# Mutations in a minibinder designed against head decoration protein

Target sequence, head decoration protein: MLEQTEYTPDELFISAPVTARATIKTGVSFPARTPLMADATDAATLVEWDGTPGKAIAISARDVTNTGSDQESTVYLQGGFRIGFVNWPDAVTTNKQKRAAFLGSPVFVDDEY

Starting binder sequence: MSLLEALRMVMRGEGREAQRFYLNYLIRNGYLNARDFPNFDSPSDRPFTLEVLAYYARRMYRRLVQ

All structures and effects on binding described here were computed, with each design judged by scoring the interface of its predicted complex.

## R12Q and E51Y

The candidate carrying R12Q and E51Y was inferior by the score to the starting design, which remained the template. Binder E51, in helix 3, had formed a salt bridge with target R33 and hydrogen bonds with target Y7 and the D10 backbone, while R12 in helix 1 only grazed target T8 and P9. The candidate could not be placed reliably. Tyrosine is bulky and uncharged, so loss of the salt bridge was a plausible cause, although R12Q may have contributed.

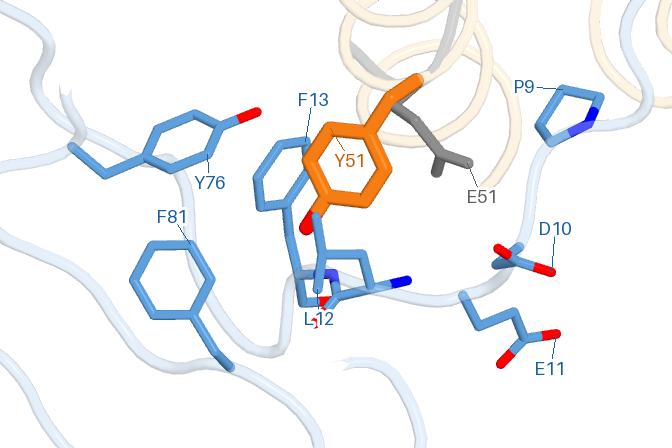
E51Y overlaid on the template's pose near target P9, D10 and F13, with the old side chain gray, the new one orange and target residues blue. Dashes in these pictures mark polar contacts in a single prediction; the text goes by what most predictions agree on, which may be fewer bonds.

## S44D and E51D

With S44D and E51D, the binder was predicted to bind better, and both mutations entered the template. The shorter D51 gave up contact with target P9 but kept the hydrogen bonds, the packing against target Y7 and F13, and the R33 salt bridge. It also remained near the like charge of target D10. Binder loop position 44 made no stable contact before or after, and binder R35 now lay near the positive target R21. These contacts did not explain the gain.

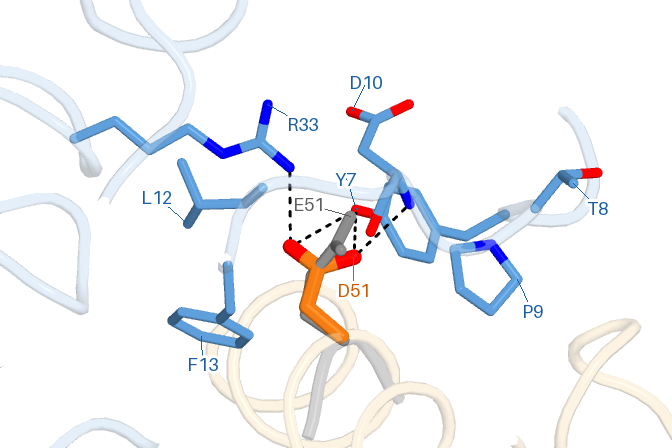
E51D among target Y7, D10, F13 and R33.

## L7M, V52I and Y55F

A candidate combining L7M, V52I and Y55F was predicted to bind far worse. In the template, binder L7 had no lasting target contact, V52 rested against target F13, and Y55 lay across target F13, S15 and A16, hydrogen-bonding to the A16 backbone. No dependable binding mode emerged. Phenylalanine lacks the hydroxyl that probably made this bond, and the larger isoleucine may have crowded F13.

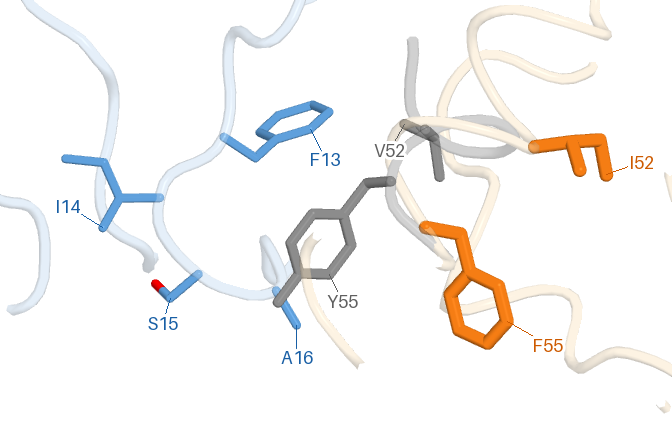
Y55F and V52I overlaid on the template's pose beside target F13 to A16.

## E14N and P47L

E14N together with P47L was far inferior by the score. Binder E14, in a loop, had only brushed target E6, whereas P47 in helix 3 sat against the ring of target Y7. Leucine might have changed that fit or the local backbone, but the candidate's position on the target was too uncertain to establish a cause.

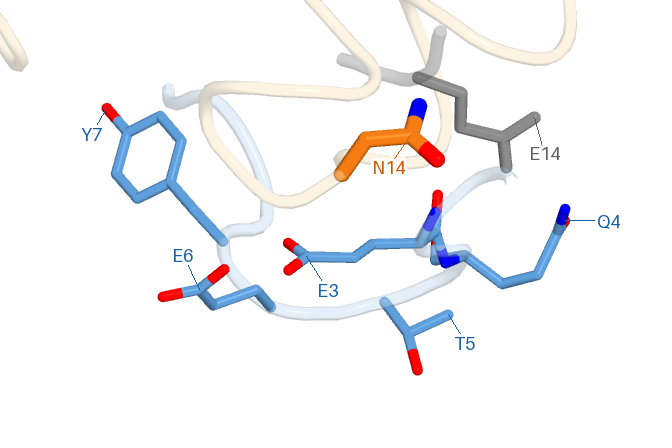
E14N near target residues E3 to Y7.

## D36Q and L50R

Predicted binding was also far worse with D36Q and L50R, and no reliable complex was obtained. Binder loop residue D36 had hydrogen-bonded to target T19 and touched T74, while L50 in helix 3 leaned on target Y7. The longer glutamine may have overreached the hydrogen-bond partner, and arginine put a charge where a nonpolar side chain had met an aromatic ring.

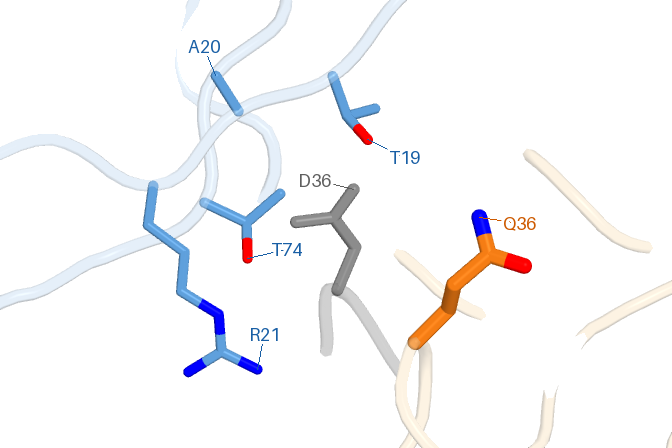
D36Q beside target T19, A20, R21 and T74.

## G13N and L50F

The pairing of G13N with L50F proved far inferior by the score. Binder loop residue G13 had skimmed target E6, Y7 and P9, and L50 adjoined the same Y7. Both mutations added bulk beside this target loop, so crowding was a reasonable inference, though no trustworthy placement was available to confirm it.

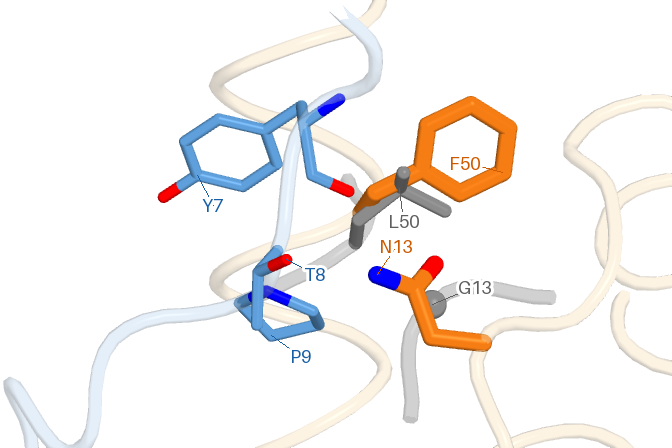
G13N and L50F overlaid on the template's pose near target Y7, T8 and P9.

## F48L, Y55R and R58L

When F48L, Y55R and R58L were introduced, the binder was predicted to bind far worse. These helix 3 positions had spanned much of the interface: F48 met target T19, A61, T74 and Y76, Y55 covered target F13, S15 and A16, and R58 touched target E11. Removing the aromatic rings probably sacrificed packing surface, while leucine was a less natural neighbor for E11. The candidate's docking was unresolved.

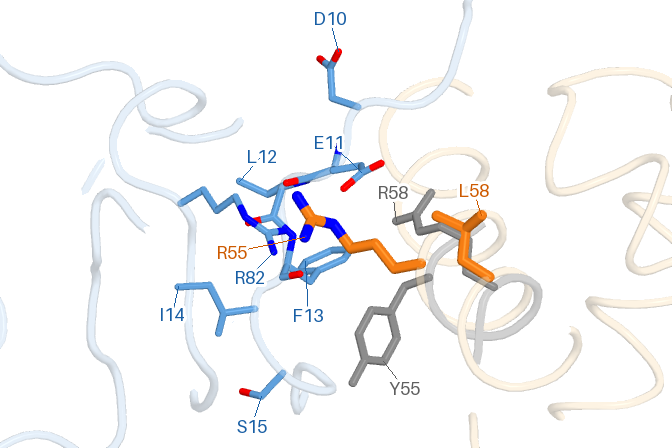
Y55R and R58L overlaid on the template's pose along target D10 to S15.

## Y22F and P47K

The candidate with Y22F and P47K was far superior by the score and became the template. Binder position 22, in helix 2, stayed out of steady contact, and K47 lay against target Y7 as proline had, presumably using its hydrocarbon stem.

The contacts changed elsewhere. Binder D36 gained contact with target A20 and a backbone hydrogen bond to target T74, and D44 settled against target R62. Binder R35 lost its charge clash with target R21, while F48 drew away from target T19 and Y76. A small reseating of the binder may have produced the gain, but neither mutation could be credited alone.

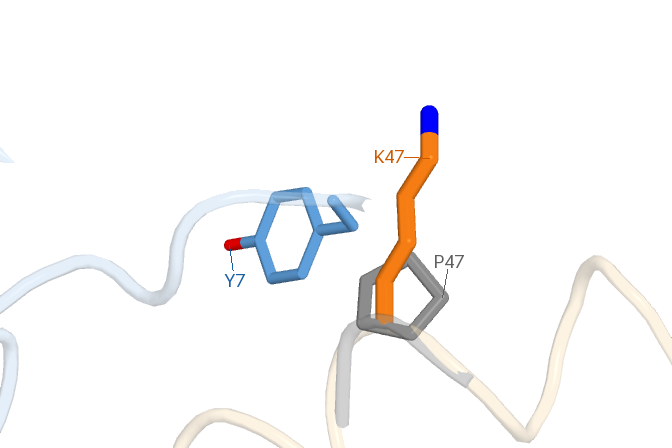
P47K beside target Y7.

## R35W and D51H

R35W and D51H yielded a candidate predicted to bind far worse, with no credible placement on the target. Binder loop residue R35 had rested on target R21, and D51 had linked target Y7, D10 and R33. Histidine could not supply the negative charge for the R33 salt bridge, and tryptophan may have been too bulky beside R21.

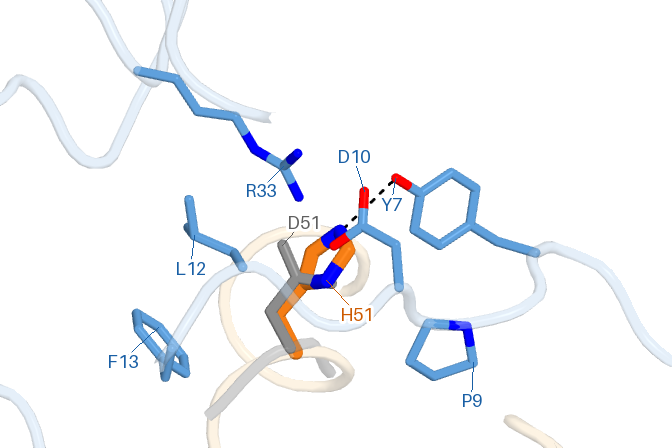
D51H among target Y7, D10, F13 and R33.

## F40I, T49I and V65T

By the score, the combination of F40I, T49I and V65T was superior, and all three were carried into the template. Binder position 40 lay in a loop and positions 49 and 65 in helix 3, and none touched the target consistently before or after mutation. An effect on the binder's own fold was possible, but the contacts offered no explanation.

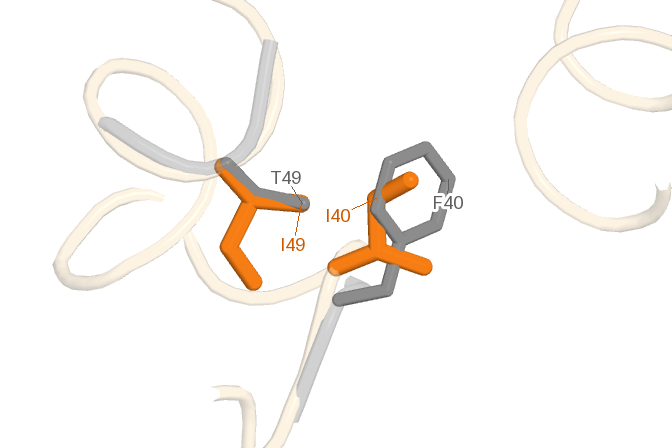
F40I and T49I, with no target residue near enough to be drawn.

## G15E, R35K and K47R

Introducing G15E, R35K and K47R made the candidate inferior by the score. Binder loop position 15 lost its faint contact with target E6, and K35 preserved the contact with target R21. Binder R47 still lay on target Y7 and gained a salt bridge with target D10, but it also approached the positive target R33. Repulsion there may have offset the new attraction, although the other mutations could also have been responsible.

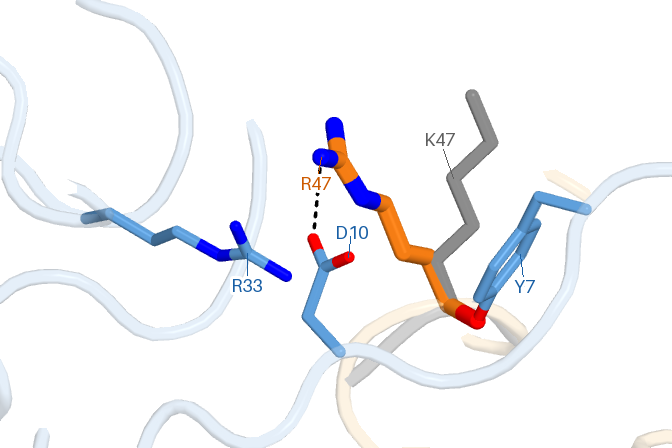
K47R near target Y7, D10 and R33.

## F37Y and R46P

The binder bearing F37Y and R46P was predicted to bind far worse. Loop position 37 only grazed target T19 with either ring, but proline at position 46 abolished the salt bridge with target E6. The bridge from binder D45 to target R62 and the backbone hydrogen bond from binder D36 to target T74 also disappeared. These wider losses suggested that proline had disturbed the start of helix 3 as well as removing a useful charge.

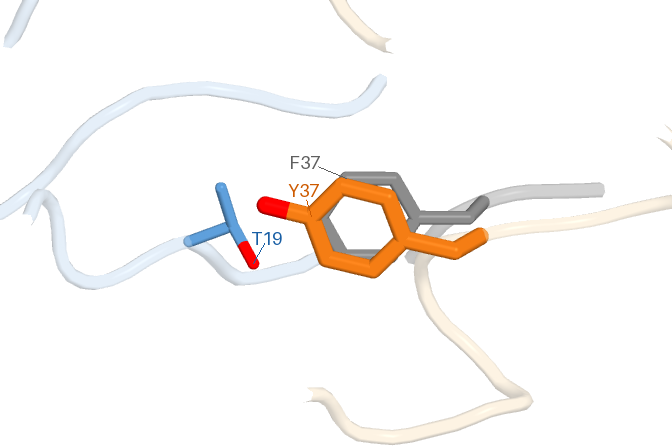
F37Y beside target T19.

## R35Q and Y55N

For R35Q with Y55N, predicted binding was worse than for the template. Binder Q35 retained only a marginal contact with target R21. Binder N55 still touched target F13 but lost S15, A16 and the hydrogen bond to the A16 backbone. Asparagine can form hydrogen bonds, but it was apparently too short to reach tyrosine's partner.

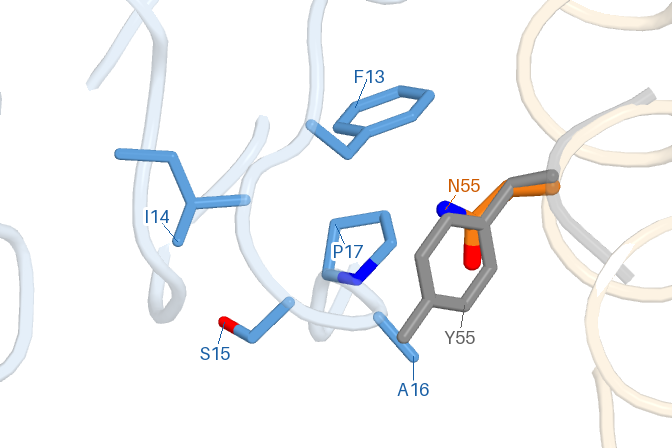
Y55N alongside target F13 to P17.

## F48Y and D51R

F48Y combined with D51R was far inferior by the score. Binder Y48 kept its contacts with target A61, R62 and T74 and added a hydrogen bond to T74. Binder R51 formed a salt bridge with target D10, but lost the hydrogen bonds to target Y7 and the D10 backbone and faced target R33 with a like charge. Charge reversal was the likelier cause, consistent with the poorer scores of the other candidates lacking an acid at position 51.

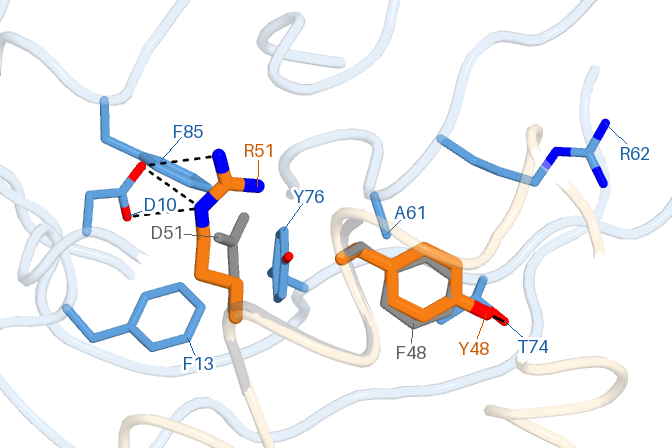
D51R and F48Y with target D10, F13, R33's neighboring interface residues A61 and R62, and T74.

## K47Y and F48A

Far worse binding was predicted for K47Y with F48A. Binder Y47 maintained the contact with target Y7, whereas A48 reached only target A61 and lost R62 and T74. Alanine's methyl group probably left unfilled the space that the phenyl ring had occupied, although a penalty from K47Y could not be excluded.

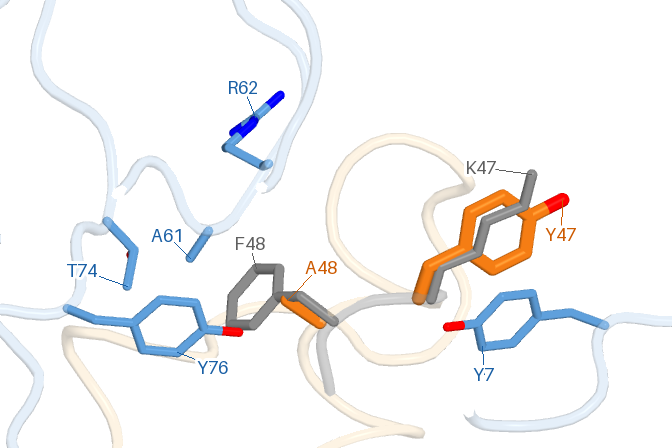
F48A and K47Y near target Y7, A61, R62 and T74.

## G13A and R35S

The candidate containing G13A and R35S was far inferior by the score. Binder A13 pressed against target P9, where glycine had lightly touched target E6, Y7 and P9. The short S35 scarcely reached target R21, and binder D44 no longer rested on target R62. The added methyl group may have displaced the binder, or the reduced contact with R21 may have loosened it.

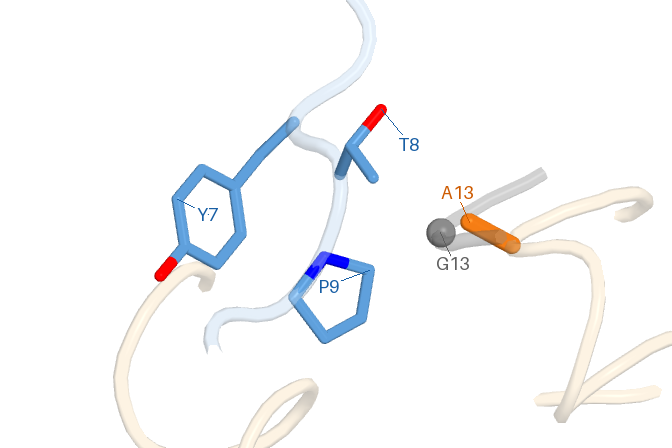
G13A next to target Y7, T8 and P9.

## R16Q, P38E and R46Q

With R16Q, P38E and R46Q, the binder was predicted to bind far worse. Q16 in helix 2 exchanged a slight contact with target E3 for packing and a backbone hydrogen bond at target L2, while loop residue E38 only skirted target R21 and R62. Binder Q46 touched target L2 and hydrogen-bonded to the E3 backbone, but the E6 salt bridge was gone.

Binder N39 gained a backbone hydrogen bond to target R62, yet binder D44 lost its packing and salt bridge with R62 and came near the negative target D63. The new hydrogen bonds apparently did not compensate for the lost charge pairs.

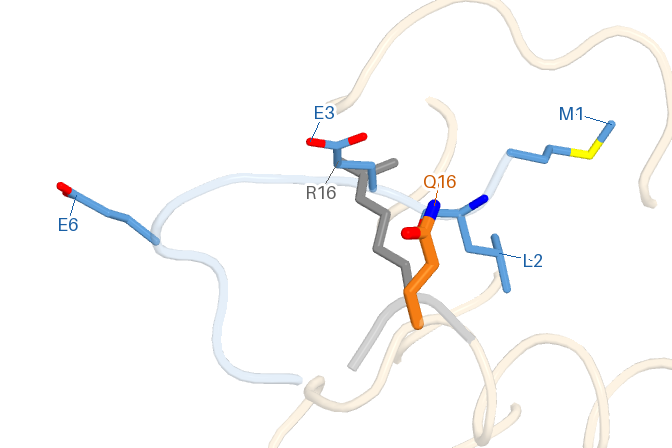
R16Q near target M1, L2, E3 and E6.

## What the predictions favored

The best design carried Y22F, F40I, S44D, P47K, T49I, E51D and V65T. It was far superior by the score to the starting design, and its interface was predicted with confidence.

Final binder sequence: MSLLEALRMVMRGEGREAQRFFLNYLIRNGYLNARDFPNIDSPDDRKFILDVLAYYARRMYRRLTQ

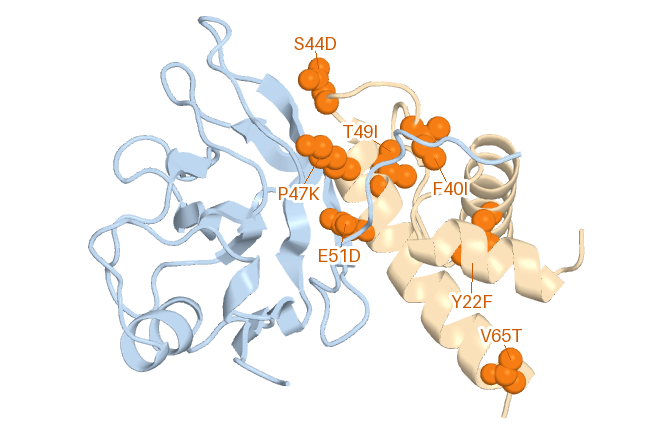
The final complex, with the target pale blue, the binder pale orange and side chains that differ from the start shown as orange spheres.

Because mutations were always tested in groups, the preferences at single positions remained inferences. The predictions favored an interface carried by binder helix 3 and the preceding loop, with complementary charges: aspartate at 51 facing target R33, acids at 44 and 45 facing target R62, and arginine at 46 facing target E6. Binder D36 supplied hydrogen bonds along target T19, R21 and T74, and the long R35 lay against target R21.

For packing, the predictions favored phenylalanine at 48 against target A61, R62 and T74, and tyrosine at 55 across target F13, S15 and A16, where it could also bond to the backbone. Binder K47 and L50 covered target Y7, while V52, A54 and R58 met target F13, P9 and E11, respectively.

The changes to avoid, on these predictions, were removing the acid at 51 or the arginine at 46, shrinking the aromatic side chains at 48 and 55, and adding bulk at binder G13. A new hydrogen bond or salt bridge was not enough to improve predicted binding when established contacts were lost or like charges were brought together.